# Side-chain substitutions in a minibinder against a viral coil-containing protein

The target was a coil-containing protein from an unclassified Caudoviricetes virus, possibly a single domain of it.

Target sequence: MNTKDLNIIRTEHEINAIIFAVDGGWVKRRNLRAKLVDATNRLINERIDALRKEIRKLKAEGKKERDLIGMYSQITMLEIRKI

Starting binder, 94 residues: SEREERIKKIIENLEKILSLMKERLEEKKKEHEKNPSKNSEEKERIIKEIDELIKEYERKLEEVKKEKDIEEIKNIQFQIVDIEKKIEILFNQL

Co-folded model of the target and the binder:
Amino acid sequence: MNTKDLNIIRTEHEINAIIFAVDGGWVKRRNLRAKLVDATNRLINERIDALRKEIRKLKAEGKKERDLIGMYSQITMLEIRKI
Amino acid sequence: SEREERIKKIIENLEKILSLMKERLEEKKKEHEKNPSKNSEEKERIIKEIDELIKEYERKLEEVKKEKDIEEIKNIQFQIVDIEKKIEILFNQL
Repeated sequence: MNTKDLNIIRTEHEINAIIFAVDGGWVKRRNLRAKLVDATNRLINERIDALRKEIRKLKAEGKKERDLIGMYSQITMLEIRKI
Repeated sequence: SEREERIKKIIENLEKILSLMKERLEEKKKEHEKNPSKNSEEKERIIKEIDELIKEYERKLEEVKKEKDIEEIKNIQFQIVDIEKKIEILFNQL
């Protein structure tokens, strides 16, 4: 399972759990948005941490930072997607 | 604030990427100067195109620095990613 598939599955599960809580009257609408934001940002941070860990591994293996530009770009894209 | 800190991190990452692209271009320019005989004209064209794209990246980065709206920064980021992809393709041709 690749990172994209894992991220989609976790997001759908969390969204469904929030919808269930709202339907049951357990969570006010404002709290629902906050929980969705928190869940989304946690998933994004996990992906950023994984990328940073891989960058450290590749640098330790002798890769030059200028050859890792694509990974730094992915981190930037993830930072901008946080809500 | 958390928004200001987030925007600062984005700018820092973009500046890191810019620095790395400039370093790679300078390295490729030096390699070309040492061994200019084969495919020299095509490589010079590619190097010039990368330089122009880096200048465009710099202009977009300045737009990000002036912008306070995170949604507008997202729009500029899509353009920056496109520039990064073009530069990477060109580097692979050198």

The site was a helical stretch of the target running from the charged Glu65 and Arg66, past Ile69, Tyr72 and Thr76, to Ile80 and Lys82, with Ile83 in a loop beyond. The binder met it with helices 1 and 3. All structures and outcomes here were computed, and none was checked by experiment.

Each mutant was made from, and compared with, the template, meaning the best design up to that point.

## 1. L20F

Binder Leu20, in helix 1, lay against target Glu65, Arg66, Ile69 and Tyr72. With L20F, the binder was predicted to hold the target more loosely. The mutant could not be placed reliably, so its contacts were unknown. A rigid aromatic ring may have fitted poorly among these neighbours, and Leu20 stayed.

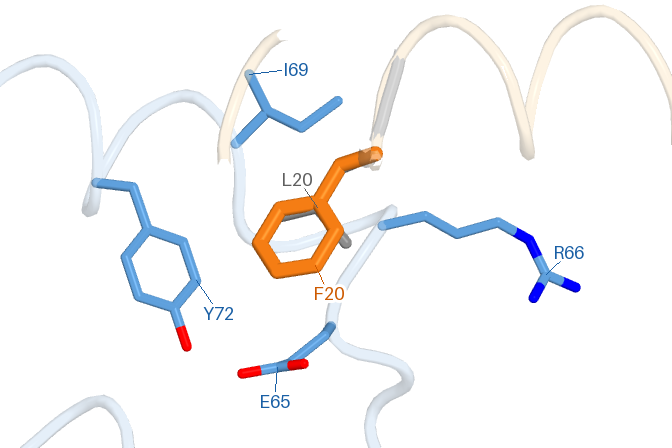
L20F laid onto the earlier pose near target Glu65, Arg66, Ile69 and Tyr72, with the old side chain gray, the new one orange and target residues blue. In every panel, a dashed line is a polar contact in that particular model; the discussion ignores those that don't recur across predictions.

## 2. R6E and I10F

In binder helix 1, Arg6 hydrogen-bonded to the backbone of target Glu79, Ile80 and Lys82, while Ile10 rested on Glu79 and Ile80. Set against the template, the double mutant was indistinguishable in predicted binding. Glu6 formed a salt bridge with target Lys82 but sat near the like-charged Glu79, and Phe10 touched Thr76 and Ile80. Gains and losses may have cancelled, and neither substitution was kept.

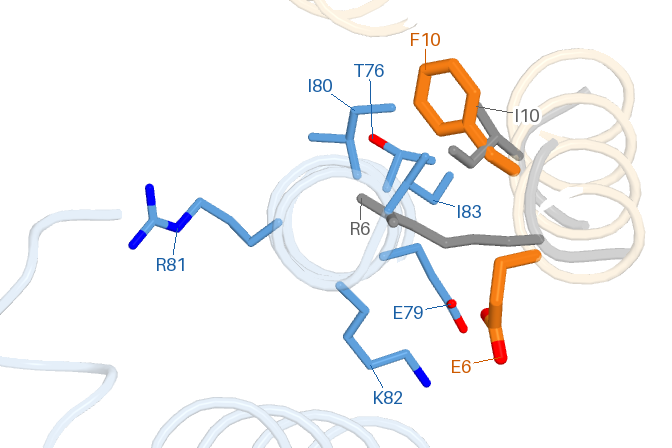
R6E and I10F beside target Thr76, Glu79, Ile80, Arg81, Lys82 and Ile83.

## 3. I17F

Binder Ile17, in helix 1, contacted target Tyr72 and Ser73. I17F probably impaired binding, according to the prediction. No trustworthy arrangement of the complex emerged. The ring may have been too bulky so close to the target helix, and Ile17 remained.

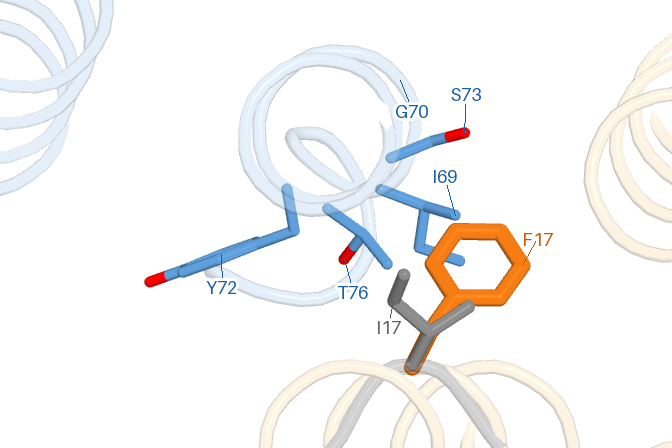
I17F laid onto the earlier pose near target Ile69, Gly70, Tyr72, Ser73 and Thr76.

## 4. E27A

Binder Glu27, in helix 1, lay against target Arg66 and formed a salt bridge with it. E27A pushed predicted binding upward, and the mutant became the template. Ala27 only grazed Arg66, but binder Glu23, one turn away, now touched it. The original salt bridge was evidently dispensable, perhaps because another glutamate could attend to the same arginine.

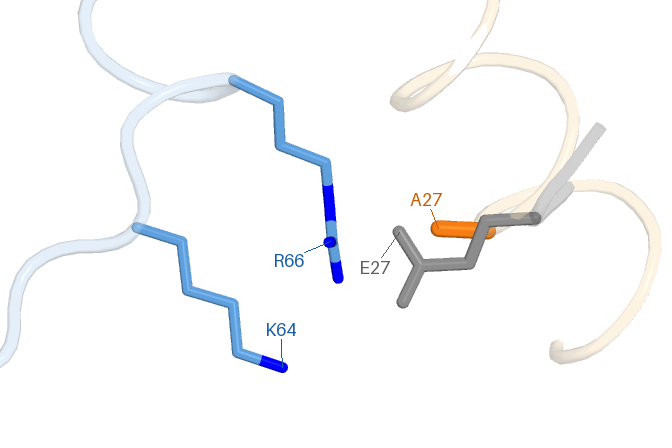
E27A near target Lys64 and Arg66.

## 5. Q77M

Binder Gln77, in helix 3, leaned on target Ile80. Computationally, the Q77M mutant bound better than the template and replaced it. Met77 kept that contact, binder Phe78 joined it at Ile80, and Ile10 reached target Glu79. Binder Lys74 left Ile80, and Glu23 lost a salt bridge with target Arg66. Methionine plausibly suited the nonpolar isoleucine better than an amide, which is costly to strip of water.

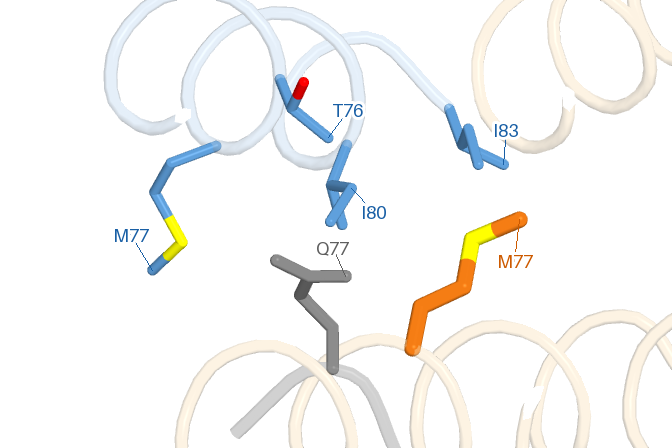
Binder Q77M near target Thr76, Met77, Ile80 and Ile83.

## 6. R6K and N13Q

In binder helix 1, Arg6 hydrogen-bonded to the backbone of target Lys82, and Asn13 touched Thr76. With both substitutions, the binder was predicted to hold the target more tightly, and both were carried forward.

Lys6 merely brushed target Lys82, whereas Gln13 hydrogen-bonded to Thr76. Binder Glu23 regained its salt bridge with target Arg66, Phe78 reached Arg81, and Ile17 left Ser73. Glutamine's extra methylene may have brought its amide within reach of the threonine, but neither substitution was tested alone.

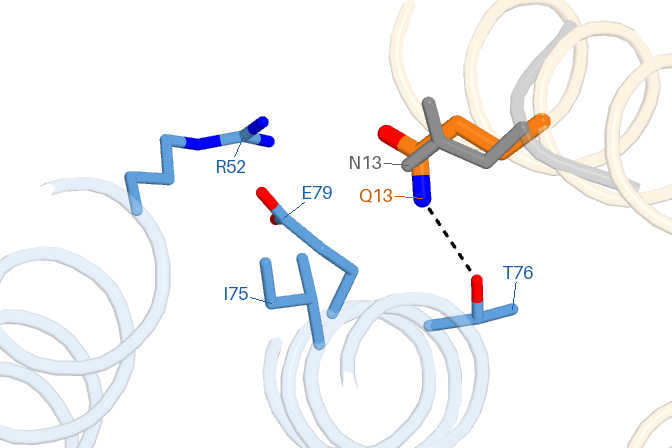
N13Q beside target Arg52, Ile75, Thr76 and Glu79.

## 7. R24Q

Binder Arg24, in helix 1, lay alongside target Arg66. Compared with the template, the R24Q mutant showed about the same predicted binding and was not kept. Gln24 stayed against Arg66 and added a hydrogen bond to it. That bond may simply have replaced one with water, leaving little net gain.

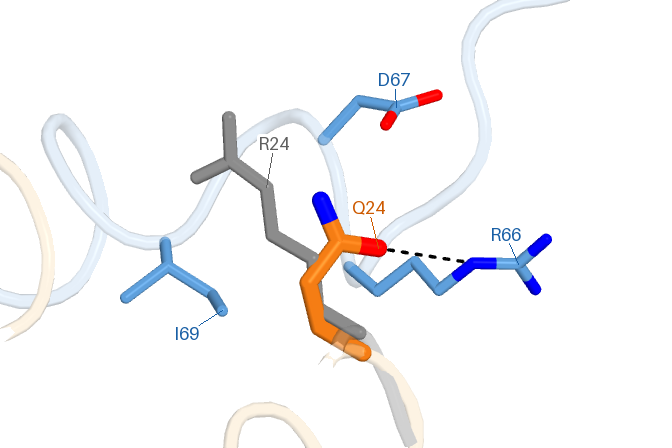
R24Q near target Arg66, Asp67 and Ile69.

## 8. I7V

Binder Ile7, in helix 1, rested on target Ile83. I7V probably made no difference to computed binding, so the template stood. The shorter valine scarcely reached Ile83, and binder Arg3 and Ile70 also lost it, while Lys6 moved in. This loop residue seemed able to exchange partners at little cost.

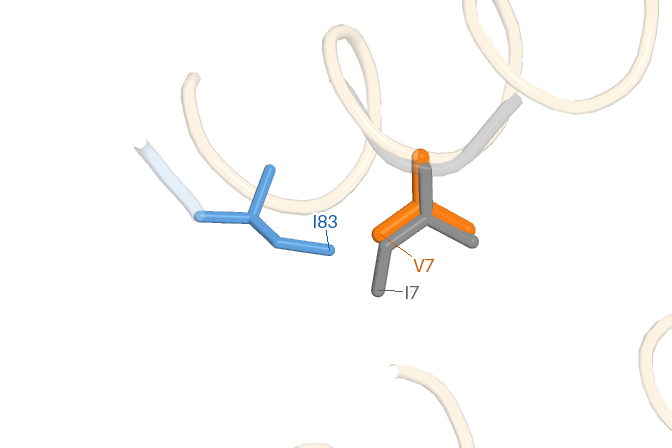
I7V beside target Ile83.

## 9. E23N

Binder Glu23, in helix 1, touched target Arg66 and formed a salt bridge with it. E23N moved predicted binding essentially nowhere and was set aside. Asn23 hydrogen-bonded to Arg66, and binder Ile7 lost target Ile83. A neutral polar partner apparently served the arginine about as well as a charged one.

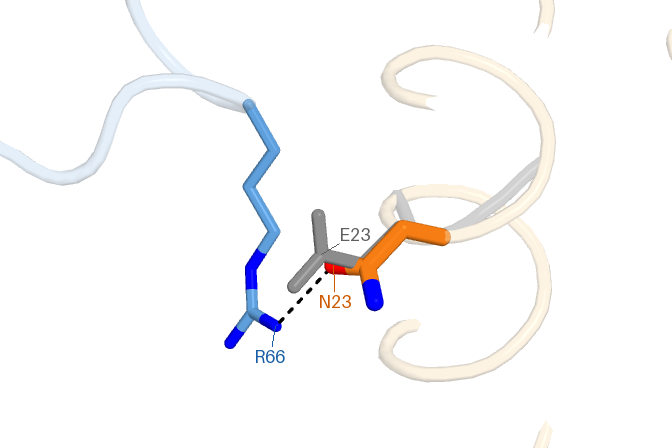
E23N beside target Arg66.

## 10. K85M

Binder Lys85, in helix 3, made only glancing contact with target Met77. In the computation, the K85M mutant bound less well than the template and was dropped. Met85 found no lasting partner on the target. The contacts did not explain the loss, though lysine may have helped the binder's own helix or charge balance.

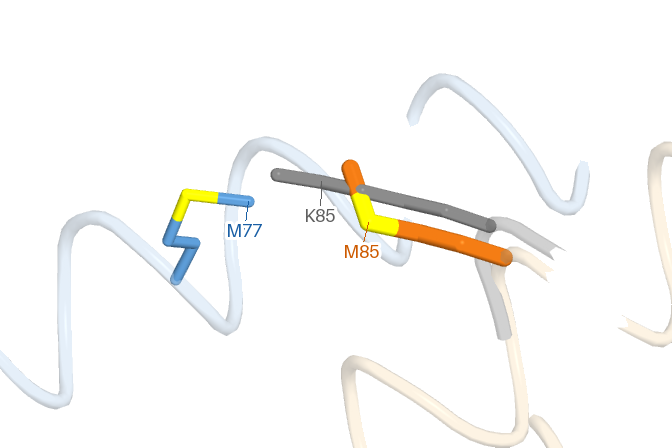
K85M near target Met77.

## 11. Q13H

Binder Gln13 hydrogen-bonded to target Thr76. With Q13H, the predicted grip on the target was looser, so glutamine stayed. His13 only skimmed target Arg52, Ile75, Thr76 and Glu79, and binder Ile7 lost Ile83. The stiffer ring probably could not reproduce the amide's hydrogen-bond geometry.

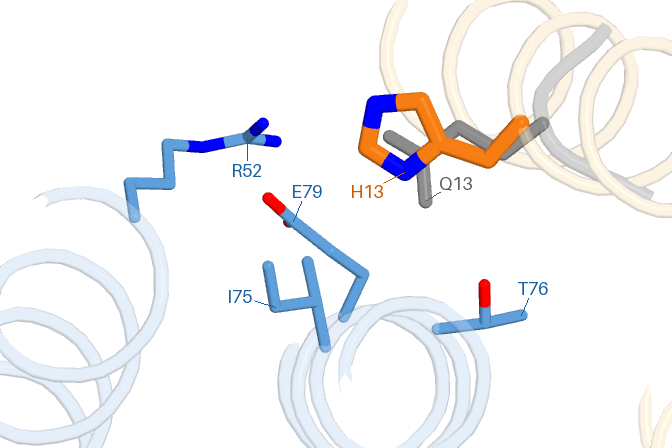
Q13H among target Arg52, Ile75, Thr76 and Glu79.

## 12. M77Q

Binder Met77 sat against target Ile80, and M77Q restored the starting residue. Set against the template, this mutant was far inferior in predicted binding and was discarded.

Gln77 touched the target's Met77 and Ile80. Binder Arg3, Ile7 and Ile10 all lost target Ile83, while Lys6 settled against Ile80 and hydrogen-bonded to the backbone of Ile80 and Lys82. As mutant 5 had suggested, a nonpolar side chain seemed to seat this end of the interface better.

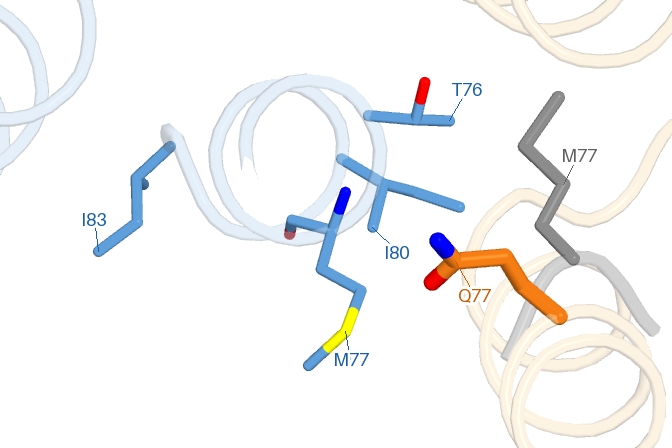
Binder M77Q near target Thr76, Met77, Ile80 and Ile83.

## 13. E88P

Binder Glu88, in helix 3, lightly touched target Ile69 and Gly70. The prediction was that E88P impaired binding, and it was not kept. Pro88 made no persistent contact with the target. Proline lacks the backbone NH needed for helical hydrogen bonding, so a disturbed helix 3 was a plausible cause.

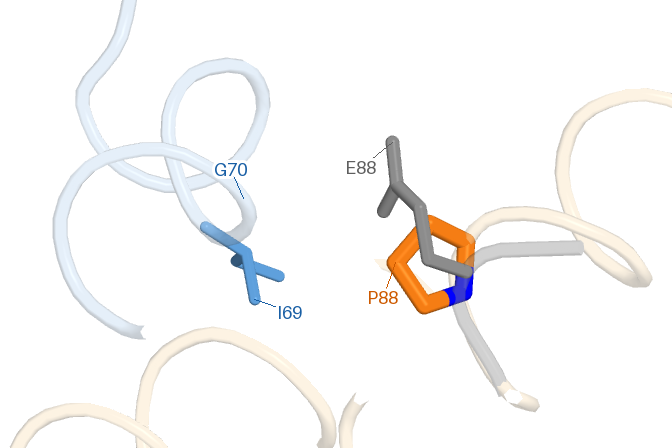
E88P near target Ile69 and Gly70.

## 14. L14H

Binder Leu14, in helix 1, rested against target Thr76. L14H left predicted binding about where it was, and the template was unchanged. His14 touched the same threonine. Having both a methyl and a hydroxyl, Thr76 may have been comfortable with either kind of neighbour.

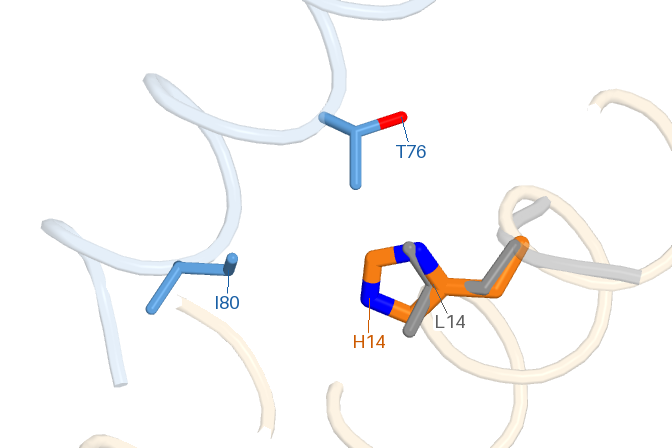
L14H near target Thr76 and Ile80.

## 15. K74L

Binder Lys74, in helix 3, lay against target Ile83. Computationally, the K74L mutant bound less favorably than the template and was dropped. Leu74 still touched Ile83 and binder Ala27 reached target Arg66, but Ile7 lost Ile83 and Phe78 lost Arg81. Lysine's length or charge may have mattered more than added hydrophobicity.

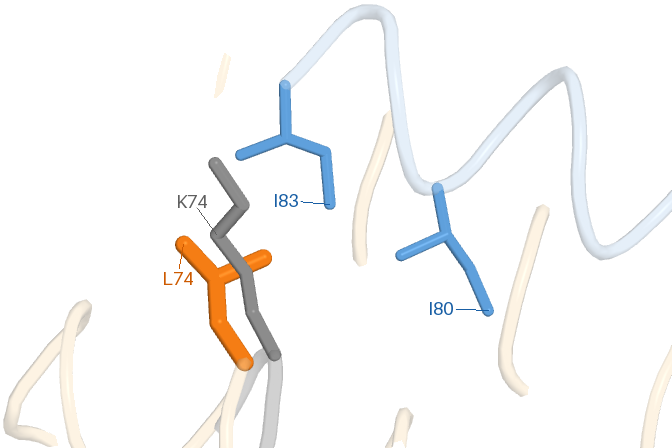
K74L near target Ile80 and Ile83.

## 16. M77D

Binder Met77 provided a nonpolar contact with target Ile80. With M77D, the binder was expected to hold the target more weakly, so methionine stayed.

Asp77 touched Ile80 and formed a salt bridge with target Arg81. Binder Lys6 shifted as in mutant 12, Arg3 and Ile7 lost target Ile83, and Ile10 lost Glu79. A polar group again seemed ill suited here, although the salt bridge may have made the loss smaller than with glutamine.

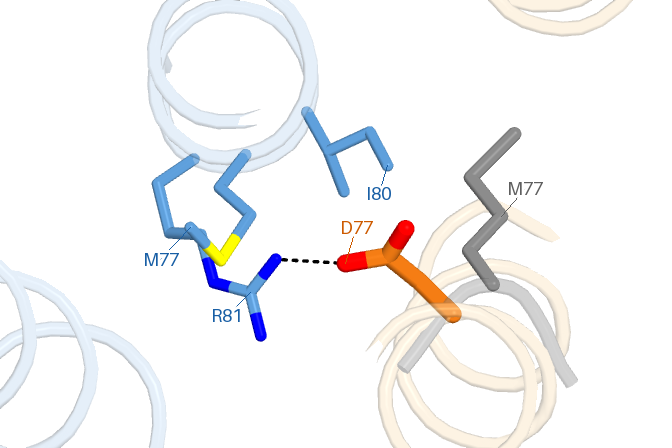
Binder M77D near target Met77, Ile80 and Arg81, with the old binder laid onto the new pose.

## 17. K74E

K74E reversed the charge of binder Lys74, which contacted target Ile83. Against the template, predicted binding was far poorer, and the mutant was discarded.

Glu74 had no stable target contact. Binder Arg3, Ile7 and Ile10 lost Ile83, and Lys6 again bonded to the backbone of target Ile80 and Lys82. Leucine had at least kept a contact with Ile83, whereas glutamate may have been repelled by the target's nearby terminal carboxylate.

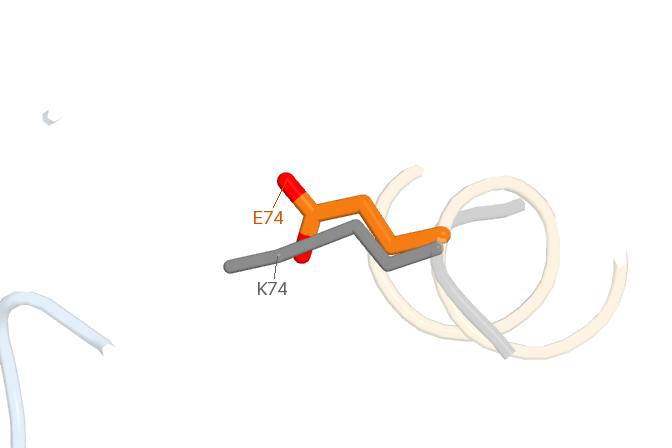
K74E with the old binder laid onto the new pose and no target residue close enough to be drawn.

## 18. L20F and E23D

Binder Leu20 touched target Glu65, Arg66, Ile69 and Tyr72, while Glu23 formed a salt bridge with Arg66. Together, L20F and E23D were predicted to impair binding, and neither was kept.

Phe20 retained leucine's neighbours, the shorter Asp23 hardly reached Arg66, and binder Lys6 hydrogen-bonded to the backbone of target Lys82. Mutant 1 made phenylalanine a suspect, but aspartate's share could not be separated.

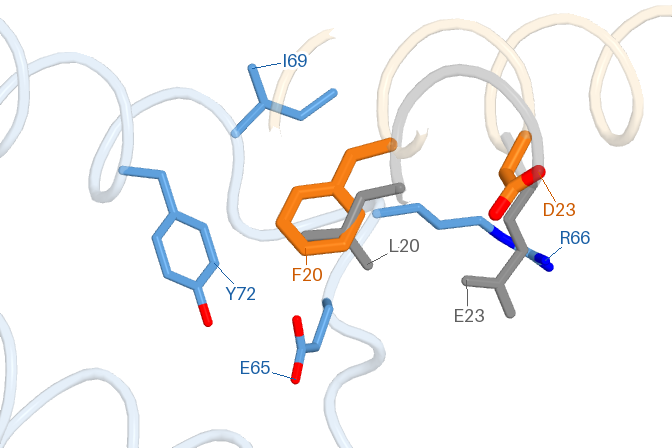
L20F and E23D near target Glu65, Arg66, Ile69 and Tyr72.

## 19. R24K

Binder Arg24 ran alongside target Arg66. R24K pushed predicted binding upward, and the mutant became the template. Lys24 touched both Arg66 and Ile69, and binder Glu88 also settled against Ile69. Since removing the charge with glutamine had changed little, the benefit probably came from lysine's slender chain fitting against the isoleucine.

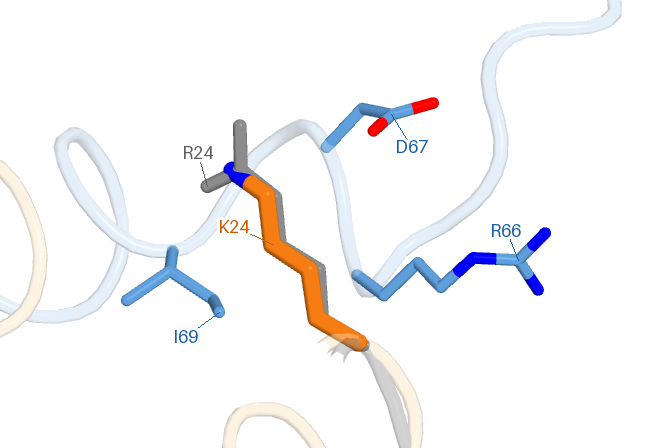
R24K near target Arg66, Asp67 and Ile69.

## The best design

Mutant 19 was the best overall, carrying R6K, N13Q, R24K, E27A and Q77M. Its predicted binding was far better than that of the starting design, and its interface was modelled with confidence.

Final sequence: SEREEKIKKIIEQLEKILSLMKEKLEAKKKEHEKNPSKNSEEKERIIKEIDELIKEYERKLEEVKKEKDIEEIKNIMFQIVDIEKKIEILFNQL

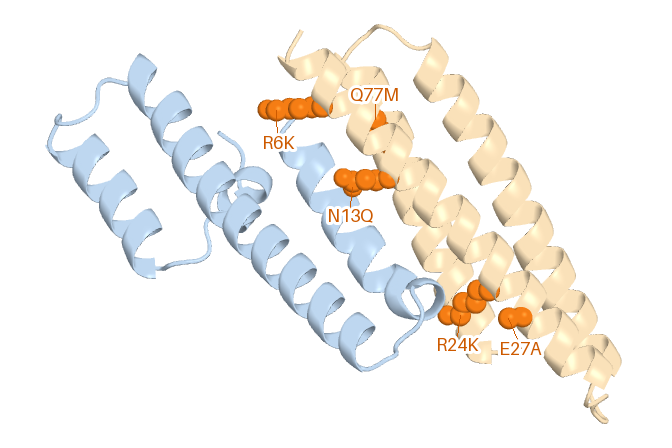
The whole final complex, with the target pale blue, the binder pale orange and side chains that differ from the start as orange spheres.

## What this target wants from a binder

Around target Ile80 and Ile83, the predictions favored a largely nonpolar surface. Binder Ile10, Met77 and Phe78 covered Ile80, while Arg3, Ile10, Ile70 and Lys74 met Ile83. The clearest preferences were methionine at binder position 77 and lysine at 74.

Along the middle, they favored aliphatic Ile17 and Leu20 against target Tyr72, and the flexible amide of Gln13 at Thr76. Binder position 14 accepted leucine or histidine. Binder Met21 on target Ile69, the Lys16 salt bridge to Glu65 and the Glu84 hydrogen bond to Ser73 appeared in both the starting and final designs but were never varied.

Near target Arg66 and Ile69, the predictions favored lysine at binder position 24, glutamate or asparagine at 23, and alanine over glutamate at 27.

They argued against phenylalanine at binder positions 17 and 20, histidine at 13, glutamine or aspartate at 77, leucine and especially glutamate at 74, methionine at 85 and proline at 88. A new hydrogen bond or salt bridge did not by itself ensure better predicted binding, and the largest losses came when the binder's nonpolar contacts with target Ile83 gave way.